Q: A lone tryptophan sits on a strand at the site on our target, an MmcQ/YjbR family DNA-binding protein.

The target is: MSYEQVISKIVREEGVEHSTMMSTPCIRYKGQFMSMMFDRENALIIKVSADRVNELIAQGRGLEFNFTKKRFKEWVLIPLDYEADYESYIYEALEYAKTKA

The starting nanobody is: EVQLVESGGGLVQPGGSLRLSCAASGFNFGSSFLSWVRQAPGKGLEWVATIIQFMGEIDYVDSVQGRFTISRDNAKKSLYLQMNSLRAEDTAVYYCARRSILAPPDDVSKWKRGQGTLVTVSS

A model of the two together, with the target as the first chain:
Amino acid sequence: MSYEQVISKIVREEGVEHSTMMSTPCIRYKGQFMSMMFDRENALIIKVSADRVNELIAQGRGLEFNFTKKRFKEWVLIPLDYEADYESYIYEALEYAKTKA
Amino acid sequence: EVQLVESGGGLVQPGGSLRLSCAASGFNFGSSFLSWVRQAPGKGLEWVATIIQFMGEIDYVDSVQGRFTISRDNAKKSLYLQMNSLRAEDTAVYYCARRSILAPPDDVSKWKRGQGTLVTVSS
């Protein structure tokens, strides 16, 4: 499923909403960041546990999200090559967000 | 195509101020790691500051912390560097640089940058 198809479905889940992060569209569960898509960069960001991030990177499914001094341990980039699995990944982010609410 | 055009450099006395500008095009401005890097005469490139627009995250090299301010104007697709309390050591060519959100951090010399703008801090 494309990101847009998934979010049209998942925002029907209790507590899930369209939101923004510094004017960039995203989805949140009860205020907790879940996911955003960068269409021109062809990548999905999801928030999951640090262990799951490391697992996805080791499997070749995910890339580190970081900048000069800081790595976001609970954020992982999923390339568009894995768009077929975006629904599953975004629902993982929802389950993780529920543990943080 | 990614294009970055720096401006606002010049000659300034120690303790003075300058504001650098960078006009950007050819990429998603809001989802990029946007940075200022500089090269002093006869030296390698040094990272100065980075802004991650969609997170509001900002970071500086220690030597400019508290004196320089990176900012952006999304409507104009422009990046800025306000430089205050300038020192002779700040003399360099300043470049606006972009790293893709997909790219891991690596050598700043490999980042896409413009032609640069010269800042000279001298008595």

How are its mutations judged?

A: Structures and binding changes alike come from computer prediction, with nothing measured at the bench.

Q: What does M55G/E57K do in the binder's CDR2?

A: The starting design has no reliable placement, so the old contacts are unknown. The predicted effect is negative. Placement stays uncertain, leaving no structural explanation.

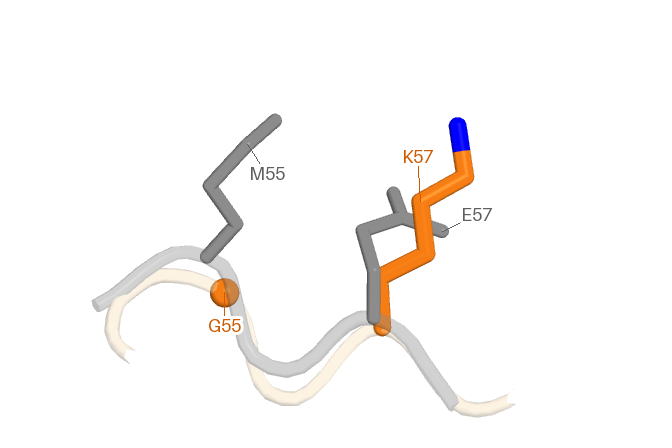
M55G/E57K, with the old binder overlaid on the new pose: old side chains are gray, new ones orange and target residues blue, though none is close enough to draw here. In every panel, a dashed line is a polar contact in that particular model; the description keeps to bonds found in a majority of the models.

Q: And M55I/I101V, spanning CDR2 and CDR3?

A: Neither old residue has known contacts. This outperforms the start in silico and becomes the working design. I55 lies against target M21, F65, F72 and W75, and V101 against target F38, N42 and L77. Compact branched side chains plausibly suit these oily patches, though neither mutation earns separate credit.

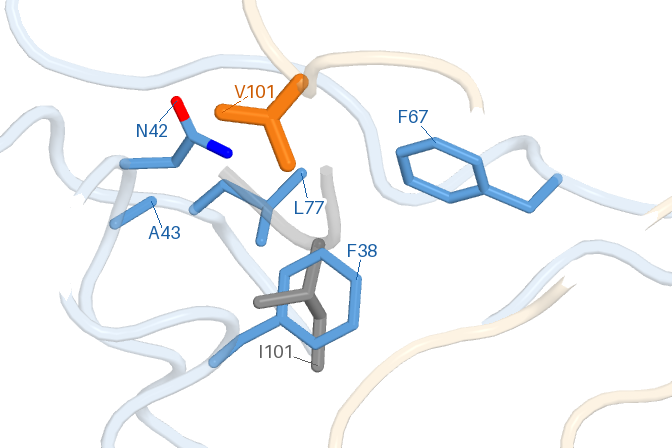
I101V near target F38, A43 and L77, with the old binder overlaid on the new pose.

Q: What about T50F/F54W/G56M?

A: Binder F54 nestles among target T24, M36, F38, I45 and F65, while T50 grazes target F67 and T68, and G56 target M22. The predicted effect is strongly negative. No dependable pose remains, perhaps because three larger side chains crowd the interface.

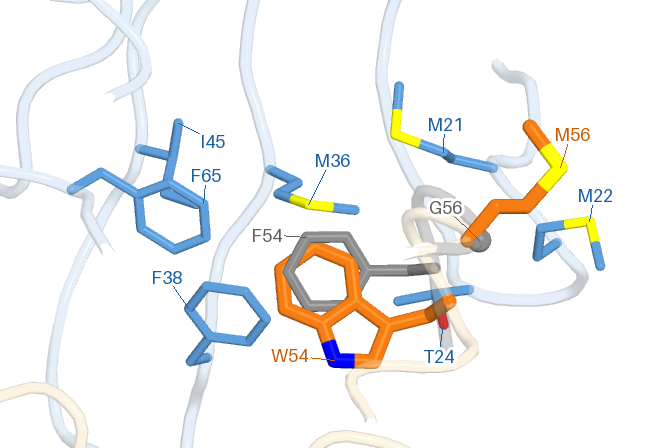
F54W/G56M with target M22, M36, F38 and F65.

Q: How does Q53M/I58T/K110A fare?

A: Q53 brushes target M22, and the others lack steady contacts. The predicted effect is positive, so all three carry forward. M53 still brushes M22, and T58 grazes target T68. Binder I52 gains target F67 and E57 gains target T68, although other contacts go, including E57's salt bridge to target K70. CDR2 may be settling differently.

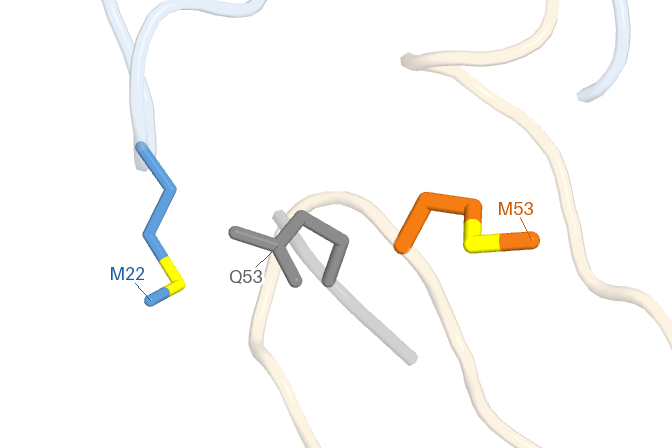
Q53M beside target M22.

Q: And G56D?

A: The glycine only skims target M22. Aspartate outperforms it in silico and is kept. It rests against M22, while binder I55 regains target W75, and E57 recovers its salt bridge and meets target F72. Replacing a flexible glycine may steady the loop.

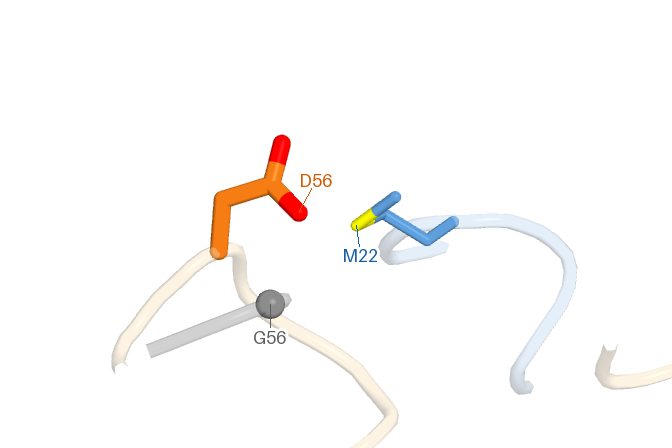
G56D beside target M22.

Q: What does S100D do in CDR3?

A: S100 lightly touches target D39. The prediction is essentially unchanged, so serine stays. The aspartate finds no steady partner, and E57 trades its salt bridge for a hydrogen bond to target T68.

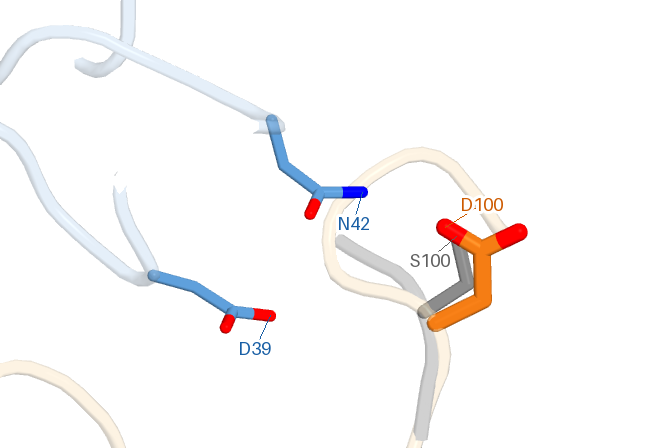
S100D with target D39 and N42.

Q: And F54K?

A: The ring is surrounded by target M21, T24, M36, F38, I45, F65 and W75. Lysine underperforms badly in silico. The binder loses its defined placement, probably because burying a charge in this nonpolar pocket is costly.

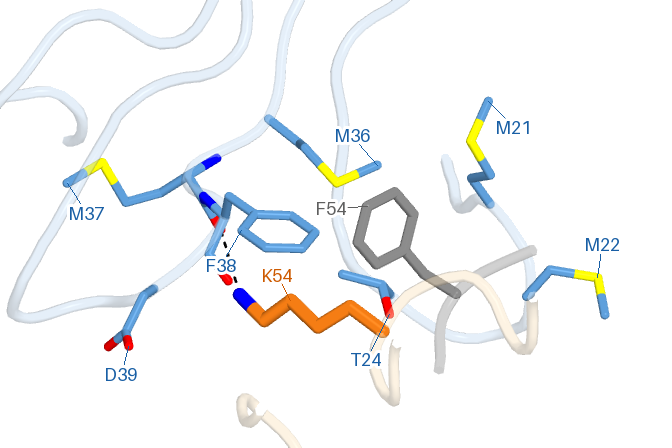
F54K with target M21, M36 and F38.

Q: What happens with I52R/M53S/E57R?

A: I52 contacts target F65, F67 and T68, M53 brushes target M22, and E57 meets target F72 and pairs with K70. The predicted effect is sharply negative. The pose changes, with R52 and S53 hydrogen-bonding to target D81 and R57 unpartnered. Lost nonpolar packing and repulsion from target K70 could both contribute.

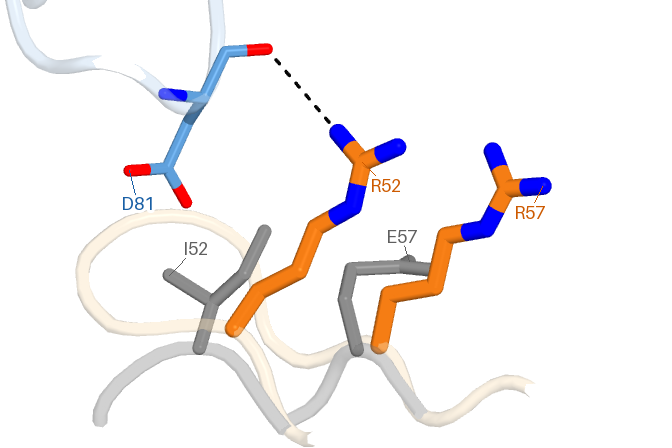
I52R/E57R with target D81, the old binder overlaid on the new pose.

Q: And S31G/F33Y/F54Y?

A: In CDR1, S31 shares a backbone hydrogen bond with target D39, and F33 touches target F38 and F67. F54 fills its pocket. In silico, this falls far below the working design. Y33 keeps both partners, but G31 loses the bond and Y54 retains only target T24, M36 and F38. The pocket may resist a hydroxyl, though that change is not isolated.

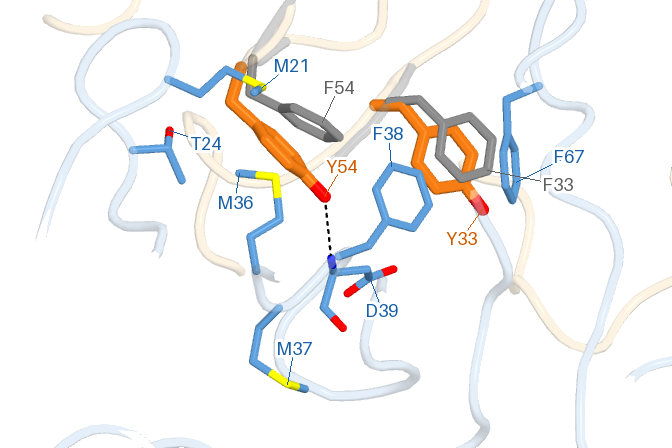
F54Y/F33Y with target T24, M36, F38 and F67.

Q: What about M53I?

A: M53 has only glancing contact with target M22. The predicted effect is large and negative. Isoleucine touches M22 just as lightly, so local contacts do not explain it. Branching near the backbone might shift neighboring loops, since binder S31 loses its bond to target D39.

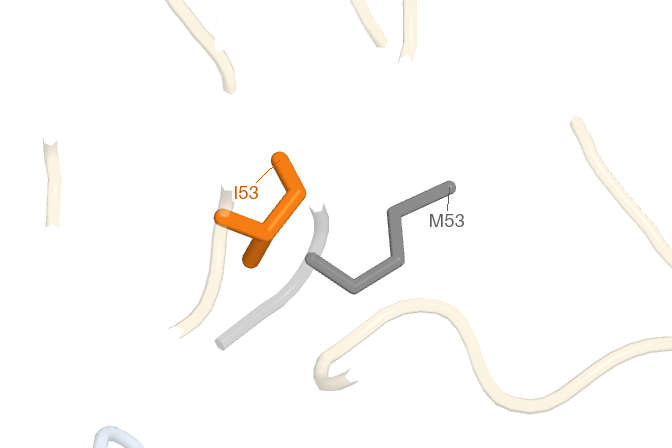
M53I, with no target residue close enough to draw.

Q: How does E57S/D107N compare?

A: E57 lies against target K70 and F72, forming the salt bridge, while D107 has no steady partner. The pair underperforms in silico. S57 hydrogen-bonds to target T68, apparently a poor substitute, and binder V101 loses its hold on target D39.

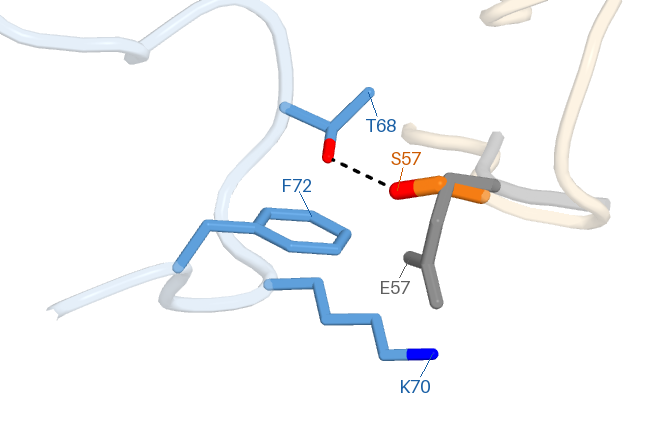
E57S with target T68, K70 and F72.

Q: And R98G/L102G/D107N in CDR3?

A: R98 forms a salt bridge with target D39 but presses against the like-charged target R40. L102 grazes target L63, and D107 is unpartnered. The predicted effect is positive, making this the working design. G98 only skims R40, G102 still grazes L63, and binder R99 gains a hydrogen bond to the backbone of target N66. Relief of repulsion is plausible, but the mutations share the credit.

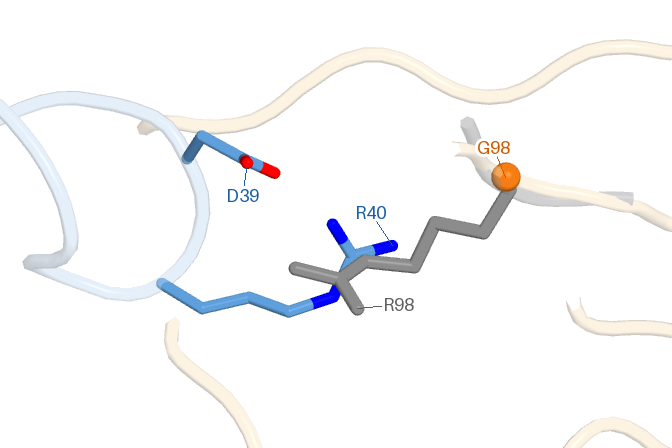
R98G with target D39 and R40.

Q: What does F33Y/I55P/R99S do?

A: F33 contacts target F38 and F67, and I55 target M21, F72 and W75. R99 bonds to target N66 and leans on F67. This design underperforms heavily in silico. Its pose is uncertain, perhaps because proline distorts CDR2 while serine lacks arginine's reach.

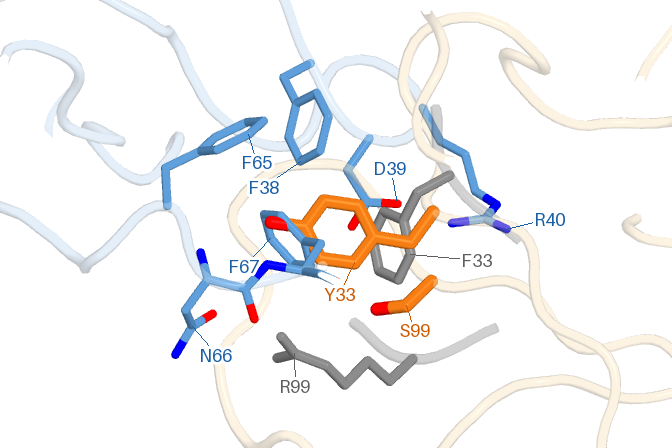
F33Y/R99S overlaid on the earlier pose, with target F38, N66 and F67.

Q: And R99W alone?

A: Arginine supplies those hydrogen bonds to target N66 and contact with F67. The predicted effect is negative. Tryptophan keeps F67 but loses the bonds, suggesting that packing alone is not enough.

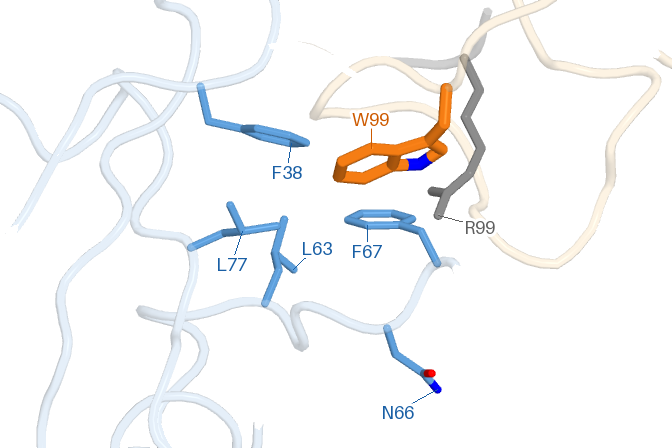
R99W with target L63, N66 and F67.

Q: What about D59W in CDR2?

A: D59 rests against target T68 and K69, hydrogen-bonding to the latter's backbone. Tryptophan fares far worse in silico. No reliable pose emerges, possibly because the bulky ring cannot replace a small hydrogen-bond acceptor.

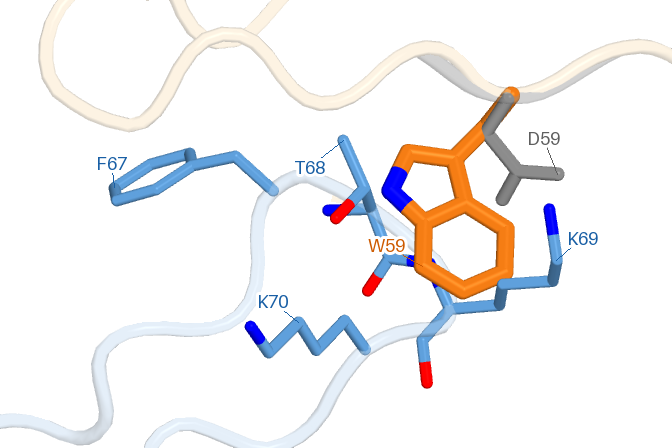
D59W overlaid on the earlier pose, with target T68 and K69.

Q: How does D56G/E57A/G102L fare?

A: D56 now just grazes target M22, E57 lies along target T68, K70 and F72, and G102 skims target L63. The predicted effect is strongly negative. Placement becomes uncertain, perhaps from loosening CDR2 while trimming its contact surface.

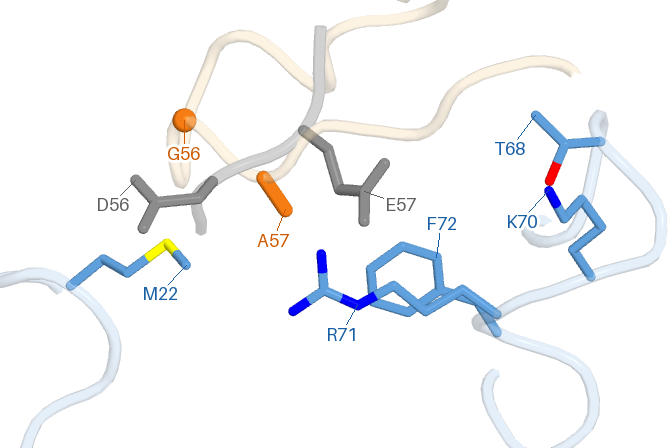
E57A/D56G with target M22, T68, K70 and F72.

Q: And E57G?

A: The glutamate spans that same target loop, at T68, K70 and F72. Glycine underperforms by a wide margin in silico. It makes no steady contact, and binder I55 loses target W75, suggesting that glutamate also helps position its neighbors.

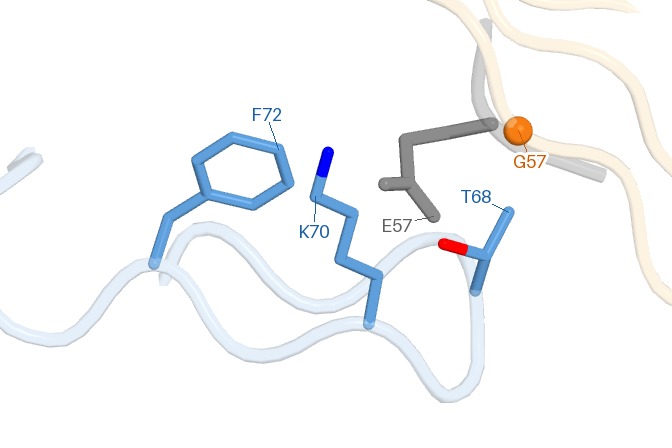
E57G with target T68, K70 and F72.

Q: Where does that leave the binder?

A: The best design carries Q53M/M55I/G56D/I58T/R98G/I101V/L102G/D107N/K110A. It far outperforms the start in silico, with a confidently predicted interface.

Its sequence is: EVQLVESGGGLVQPGGSLRLSCAASGFNFGSSFLSWVRQAPGKGLEWVATIIMFIDETDYVDSVQGRFTISRDNAKKSLYLQMNSLRAEDTAVYYCAGRSVGAPPDNVSAWKRGQGTLVTVSS

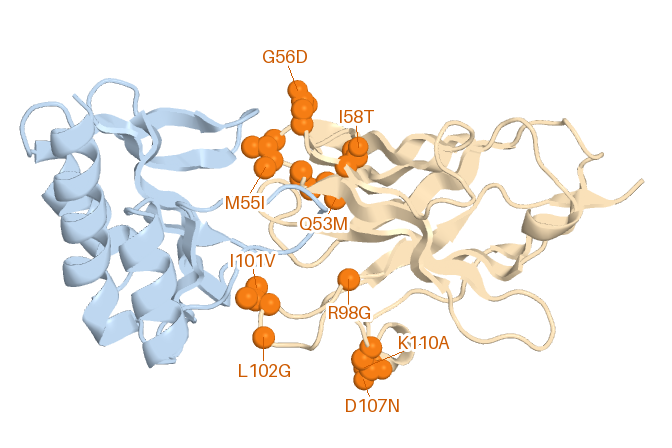
The final complex, with the target pale blue, the binder pale orange and side chains that differ from the start as orange spheres.

Q: What does this target want from a binder?

A: The predictions favor a nonpolar center built on CDR2: phenylalanine at 54 in the pocket around target M36, F38 and W75, flanked by isoleucines at 52 and 55. Binder F33 and V101 add cover over target F38. Around the rim, they favor glutamate at 57 along target K70 and F72, aspartate at 59 for the backbone of target K69, and arginine at 99 for target N66. Methionine at 53 and aspartate at 56 are preferred despite little contact.

They argue against lysine at 54, isoleucine at 53, shortening 57 and tryptophan at 59 or 99. Larger rings at 54 and positive charge at 98, beside target R40, also look unfavorable, though that evidence comes only from combined mutations.